Mutating a nanobody against a nuclear transport factor 2 family protein

The target is a nuclear transport factor 2 family protein from Rhodothermales: MRSLLLTLLLAGSLSAPALSQEVDWPEAAPEDVETLDGIMRAYYEVVSGAEGDPAEWERDKSLHIPEALVVITSARGDSVVFRPISISDWHANSGPVRARSFYEYEISREVRQHGSTVHVWSTYEWKSAPDGPVGGRGINSIEMVWDGSRYWITSWSFDGRGTPVPLEYMPQDIPGAWNGDR

The starting binder is a 124-residue nanobody: QVQLQESGGGLVQAGGSLRLSCAASGRTDDINAMGWFRQAPGKEREFVAAIDWNDGSTYDADSVKGRFAISRDNAKNTVYLQMNSLKPEDTAVYYCAASVEVSPSGPFLLFDYWGQGTQVTVSS

The predicted pose of the binder on its target:
């Protein structure tokens, strides 16, 4: 919703209150959230940087709804364990600076969308230095909504166990496939 | 799981020193880092310092640089915070925290386990 005057002109069309109205939450830059490519770029940019650089917590929050849930999975022996954590708690339970150099970027994606509901299956790589070797690969499973004006991330999860990425989710040489800008 | 027990808090005059300790017990083999956060009344909890358990690298908040020093004793699974040149603004509950997960895709230390906190009060 861009203004109260627009809201009043669309009587009966406003079906839900804006989530950010009742919570003190950072405002997103429009280029980060008005397109799918924008929010996916921002999603990876906020975690990338050199050791000692400040965390981009305000920008990262602005991509998510305040209630957004992150689920980290890992191994404990033969078992899978997982930790659900809110995006706010993730930031609050982390330090304000990057503990290590880390550059994460998307190399492929698959998108499923029906109306306002969007899911992105995003294949990523990471490196410890921009010109260094690939340190690892994984998939972020990202749930979003489009509210009529912007995308909002509602949840995401990833496998922290280093499970190999299946070839079908690596960059493809097929028409219409998104295979990263890098 | 990991249990954390802080000690060493108390009342100290401005300009004084205090040393906090935090011992980890339980499933300590997986500790990746330990550190300290603090929370003053009416404020959000803030990071103070951390030490990487594998290579000993330390990270300090700007507000405490040059005054506080974090150190460790791996054999005892204990982290220490030496606090010097204390100011009234350092008054807070200090929480020990431990990170027990290594995330190959994450640049940040995520602290999973927390102590109950120890009060530090710096009088002017």
């Amino acid at each position: 919703m861009r203004s109260l005057l627009l809201t009043l002109l669309l009587a009966g069309s406003l079906s839900a209150p804006a989530l950010s109205q009742e919570v003190d939450w950072p405002e997103a830059a429009p280029e980060d959230v008005e397109t799918l490519d924008g929010i996916m770029r921002a999603y990876y940019e906020v975690v990338s940087g050199a050791e000692g650089d400040p965390a981009e917590w305000e920008r990262d929050k602005s991509l998510h709804i305040p209630e957004a849930l992150v689920v980290i999975t890992s191994a404990r022996g033969d078992s899978v364990v997982f930790r659900p954590i809110s995006i706010s708690d993730w930031h609050a339970n982390s330090g304000p600076v990057r503990a290590r150099s880390f550059y994460e970027y998307e190399i492929s994606r698959e998108v499923r969308q029906h109306g306002s509901t969007v899911h992105v299956w995003s294949t990523y790589e990471w490196k410890s230095a921009p010109d260094g070797p690939v340190g690892g690969r994984g998939i972020n499973s990202i749930e979003m909504v489009w509210d009529g004006s912007r995308y909002w991330i509602t949840s995401w999860s990833f496998d922290g166990r280093g499970t190999p990425v299946p070839l079908e989710y690596m960059p493809q040489d097929i028409p219409g496939a998104w295979n990263g800008d890098r | 799981q990991v249990q954390l027990q802080e000690s060493g808090g108390g009342l100290v005059q401005a300009g004084g020193s205090l040393r906090l300790s935090c011992a980890a017990s339980g499933r300590t083999d997986d500790i990746n880092a330990m550190g300290w956060f603090r929370q003053a009344p009416g404020k959000e909890r803030e990071f103070v310092a951390a030490i990487d358990w594998n290579d000993g690298s330390t990270y300090d908040a700007d507000s405490v640089k040059g005054r506080f020093a974090i150190s460790r004793d791996n054999a005892k699974n204990t982290v220490y915070l030496q606090m010097n040149s204390l100011k009234p603004e350092d008054t807070a509950v200090y929480y020990c925290a431990a990170s027990v997960e290594v995330s190959p895709s994450g640049p940040f230390l995520l602290f999973d386990y927390w102590g109950q906190g120890t009060q530090v009060t710096v009088s002017s």

All structures and changes in binding here are computed, not measured. Numbering runs sequentially along each chain, without an antibody scheme.

The site centres on the target's helical N93 and the following loop, S94 to R100, with V47, W57 and F102 nearby. The nanobody engages it mainly through CDR3, helped by CDR2 and the framework. Each mutant is made from the best design so far. Mutated residues always belong to the binder, and the partners they touch belong to the target.

The first mutant is P107K/L110M. In CDR3, P107 lies against target F102 and forms backbone hydrogen bonds with A99 and R100, while L110 rests on N93. Per the model, the pair probably lowers affinity sharply, and it is dropped. No reliable bound arrangement emerges, so there are no new contacts to explain the loss.

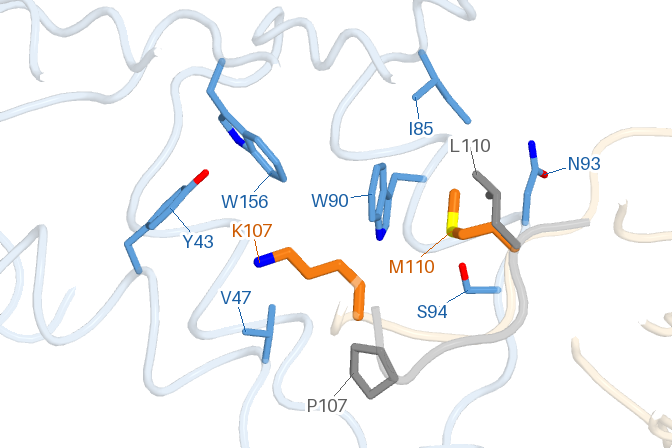
P107K/L110M is laid onto the earlier pose, with old side chains gray, new ones orange, and target residues including V47, W90 and N93 blue. Throughout, dashed lines are the polar contacts of just the one model drawn; a bond that most other predictions lack is treated as absent in the text.

L110M/F111I changes two neighbours of target N93: L110 leans on it, and F111 bonds to it backbone to backbone. This mutant is predicted to be by far the weaker binder. Its placement is uncertain, and although both mutants so far share M110, neither isolates it.

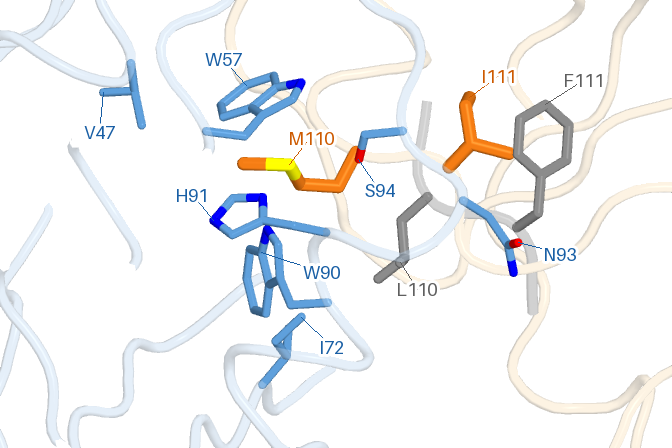
L110M/F111I is shown with target W90, N93 and S94.

P107L replaces only the proline that meets target A99, R100 and F102. With it in place, the nanobody is modelled to bind more loosely, so the starting design stays. The complex is again uncertain, but I suspect the proline ring holds CDR3 in a shape that suits the target loop.

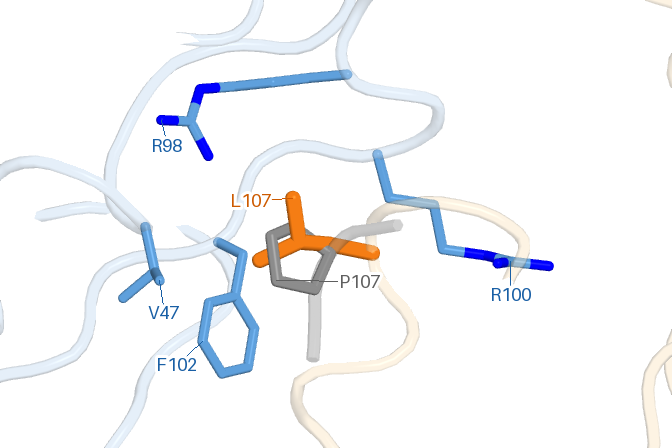
P107L is shown with target V47, R98, R100 and F102.

In S103N/L110Y, the serine has no steady partner and the leucine touches target N93. The pair is expected to raise affinity, and this becomes the best design so far. Y110 spreads across I85, W90 and N93, N103 grazes R100, and binder P104 gains a backbone hydrogen bond to R100. The tyrosine's broader hydrophobic contact is a plausible cause, though the two mutations are not separated.

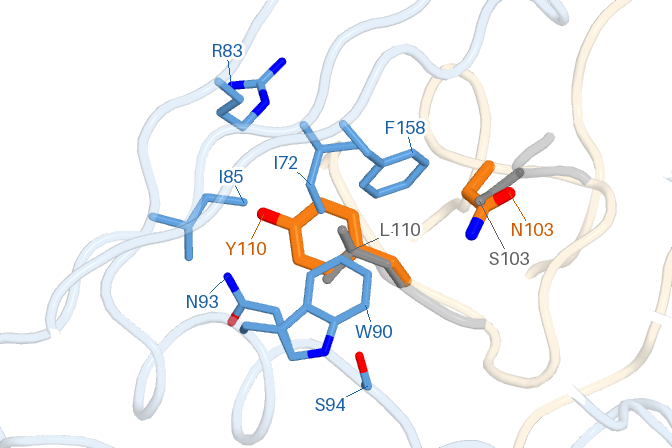
S103N/L110Y is shown with target I85, W90, N93 and F158.

Y110K/Y113W alters that new tyrosine, on target I85, W90 and N93, along with Y113, which just brushes R76. The predicted grip is greatly loosened, and both tyrosines stay. K110 still touches W90 and hydrogen-bonds to its backbone and to S94, but leaves I85 and N93. W113 finds no steady partner, and binder P107 loses its bond to R100. The new polar contacts may be poor compensation for an aromatic face.

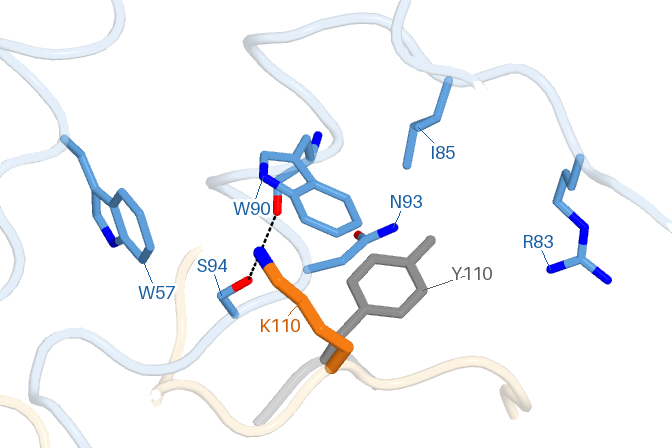
Y110K is shown with target I85, W90, N93 and S94.

Next is E101F/P107I. E101 currently forms salt bridges with target R76 and R83 and a backbone hydrogen bond to S74, while P107 meets A99, R100 and F102. The computed verdict is strongly detrimental. No dependable complex results, so lost charge pairing and lost proline rigidity are only candidate explanations.

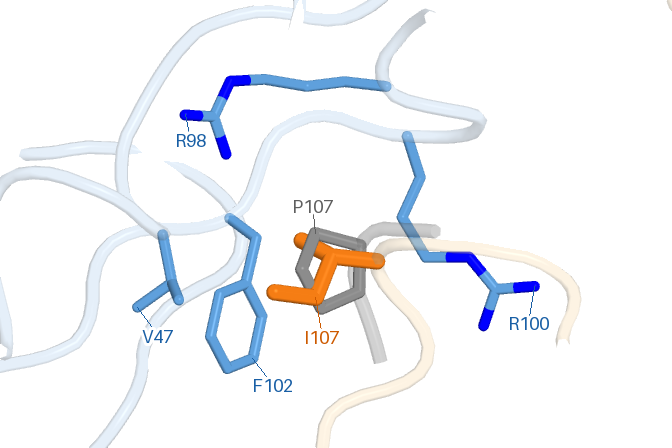
P107I is shown with target V47, R98, R100 and F102.

F111N/D112Y replaces the phenylalanine whose backbone pairs with target N93 and the aspartate lying against R83. The model suggests that it lowers affinity a great deal. The binder cannot be placed with confidence, which leaves the cause open.

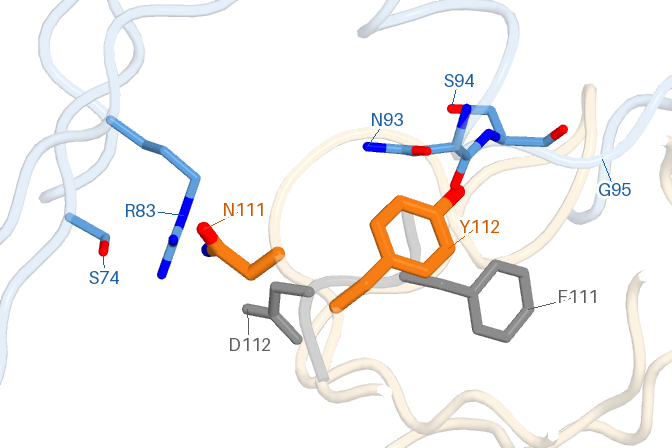
F111N/D112Y is laid onto the earlier pose beside target R83, N93 and S94.

G106Y adds a side chain where glycine offers only a backbone hydrogen bond to target R100. Built on S103N/L110Y, this mutant is predicted to be much the stronger binder, and it is carried forward. Y106 lies against W90 and hydrogen-bonds to W90 and S94. Its neighbours adjust: binder N103 reaches F158, S105 trades W126 for Y124, P107 loses its bond to R100, and Y110 leaves I85. The gain belongs to this one mutation, probably because the ring fills space that glycine left empty.

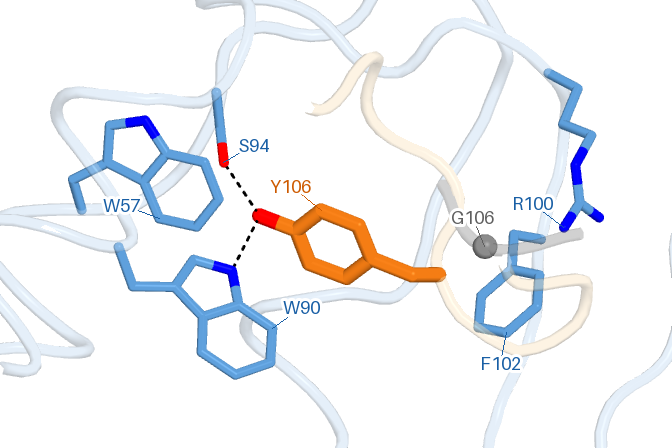
G106Y is shown with target W57, W90, S94 and R100.

In P104W/L109V, the proline has a backbone hydrogen bond to target R100, and the leucine touches A99 while pairing with the G95 backbone. Once both are replaced, the nanobody is expected to bind more loosely, so neither change is kept. The backbone bonds survive, and binder E44 and F108 gain contacts with K61 and P96 respectively, but V109 no longer reaches A99. That lost packing, or a more flexible loop, may account for the decline.

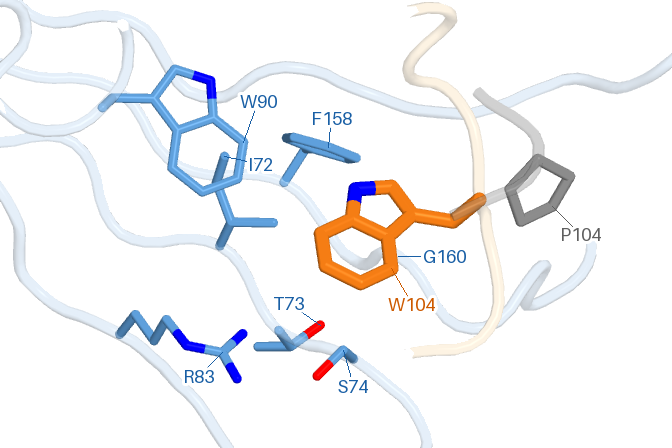
P104W is shown with target I72, S74, R83 and F158.

Y106E/F108D swaps two rings for acids. Y106 engages target W90 and S94, and F108 sits among V47, A55, W57, V97 and R98. The pair is expected to reduce affinity severely. E106 still touches W90 but lacks the tyrosine's hydrogen bonds to W90 and S94, while D108 has only W57 and a salt bridge to R98. Putting carboxylates into largely hydrophobic surroundings probably costs more than a salt bridge returns.

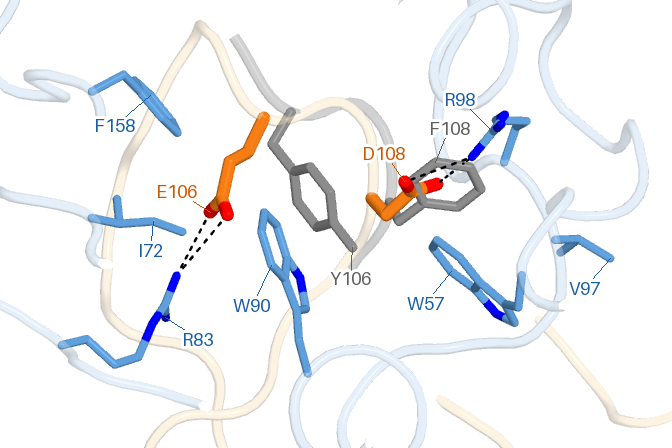
Y106E/F108D is shown with target W57, W90, V97 and R98.

Over in CDR2, Y59F removes the hydroxyl from a tyrosine that now only skims target V97 and A99. The modelled grip stays about as it was, and the best design so far keeps Y59. F59 settles against both residues and binder P107 picks up V47, but this extra packing apparently adds little.

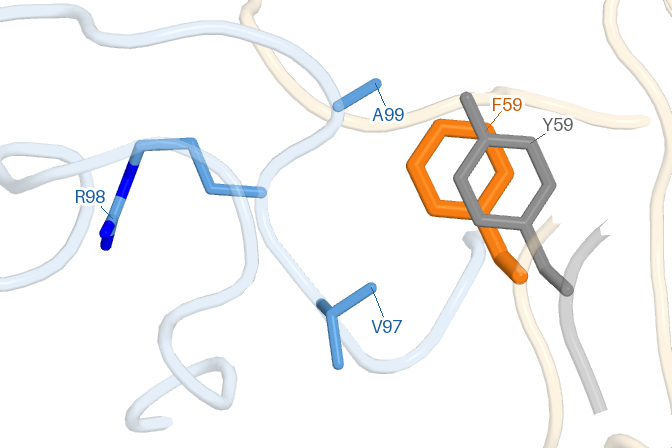
Y59F is shown with target V97, R98 and A99.

Y106H/P107F changes the tyrosine bonded to target W90 and S94 and the proline that contacts R98, A99 and F102. In the prediction it is highly detrimental. H106 makes only glancing contacts, although F107 holds on to A99 and F102. Binder D52 gains a salt bridge to R100, but P104 and Y110 lose their hydrogen bonds to R100 and N93. The smaller histidine may underfill its space, and removing the proline may shift the loop.

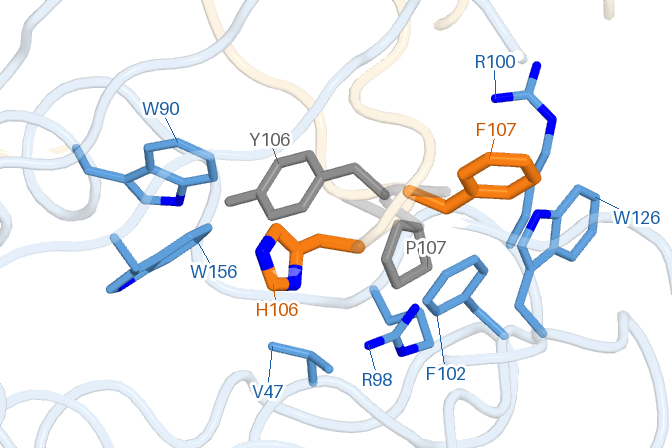
Y106H/P107F is shown with target V47, W90, F102 and W156.

In S105T/Y106W, the serine hydrogen-bonds to target Y124, and the tyrosine to W90 and S94. Per the model, affinity probably changes little, so S105 and Y106 remain. T105 touches Y124 without the hydrogen bond, while W106 contacts V47, W57 and W90 and bonds to S94. Position 106 seems to accept either large aromatic, though opposing effects of the two mutations could be cancelling.

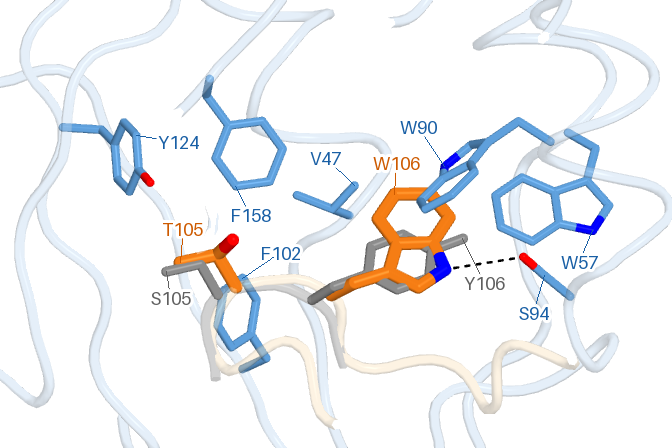
S105T/Y106W is shown with target W57, W90, S94 and Y124.

P107I/F108G replaces the proline beside target R98, A99 and F102 and the ring nestled among V47, A55, W57, V97 and R98. Against the best design so far, it is predicted to be a far weaker binder. There is no trustworthy complex to inspect, but losing both a backbone constraint and a hydrophobic anchor is a reasonable explanation.

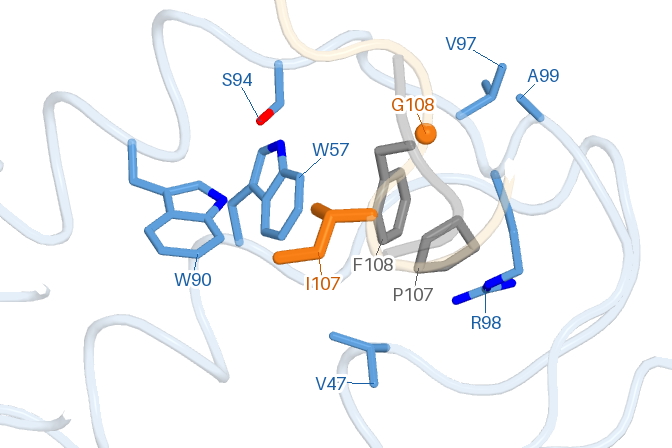
P107I/F108G is laid onto the earlier pose beside target V47, W57, V97 and R98.

S57R/Y59F changes two CDR2 residues, a serine with no steady partner and the tyrosine skimming target V97 and A99. With both in place, the nanobody is modelled to bind more tightly, and the pair is kept. R57 forms a salt bridge with E51 and a hydrogen bond to the A99 backbone, while F59 rests on V97 and A99. Since Y59F alone made little difference, the arginine probably supplies the gain.

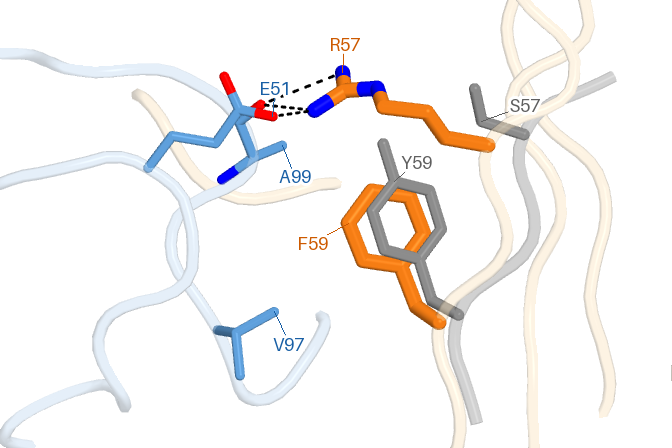
S57R/Y59F is shown with target E51, V97 and A99.

The best design overall is therefore S57R/Y59F/S103N/G106Y/L110Y. It is predicted to bind far better than the starting nanobody, and its interface is modelled with confidence.

Its sequence is: QVQLQESGGGLVQAGGSLRLSCAASGRTDDINAMGWFRQAPGKEREFVAAIDWNDGRTFDADSVKGRFAISRDNAKNTVYLQMNSLKPEDTAVYYCAASVEVNPSYPFLYFDYWGQGTQVTVSS

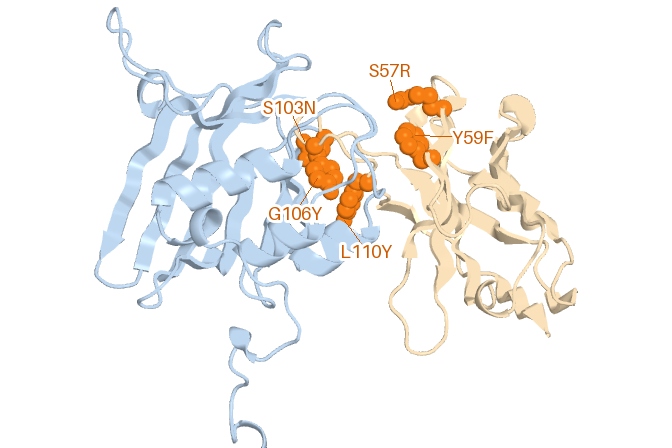
The whole final complex has the target in pale blue, the binder in pale orange, and the side chains that differ from the start as orange spheres.

Against this target, the predictions favor a CDR3 that presents aromatic rings around a proline. Binder position 106 suits a large aromatic that can hydrogen-bond, tyrosine or probably tryptophan, against target W90 and S94. P107 pairs with the A99 backbone, F108 fills the patch around V47, W57 and V97, and Y110 covers W90 and N93. The backbones of binder L109 and F111 fasten this stretch to target G95 and N93. At the edges, the models favor complementary charges, with binder R57 facing target E51 and binder E101 facing target R76, while position 59 takes tyrosine or phenylalanine.

The predictions argue against replacing P107, since every mutant lacking it fares worse. They also disfavor charged or much smaller side chains at binder positions 106, 108 and 110, and changes to F111, although most of that evidence comes from paired mutations.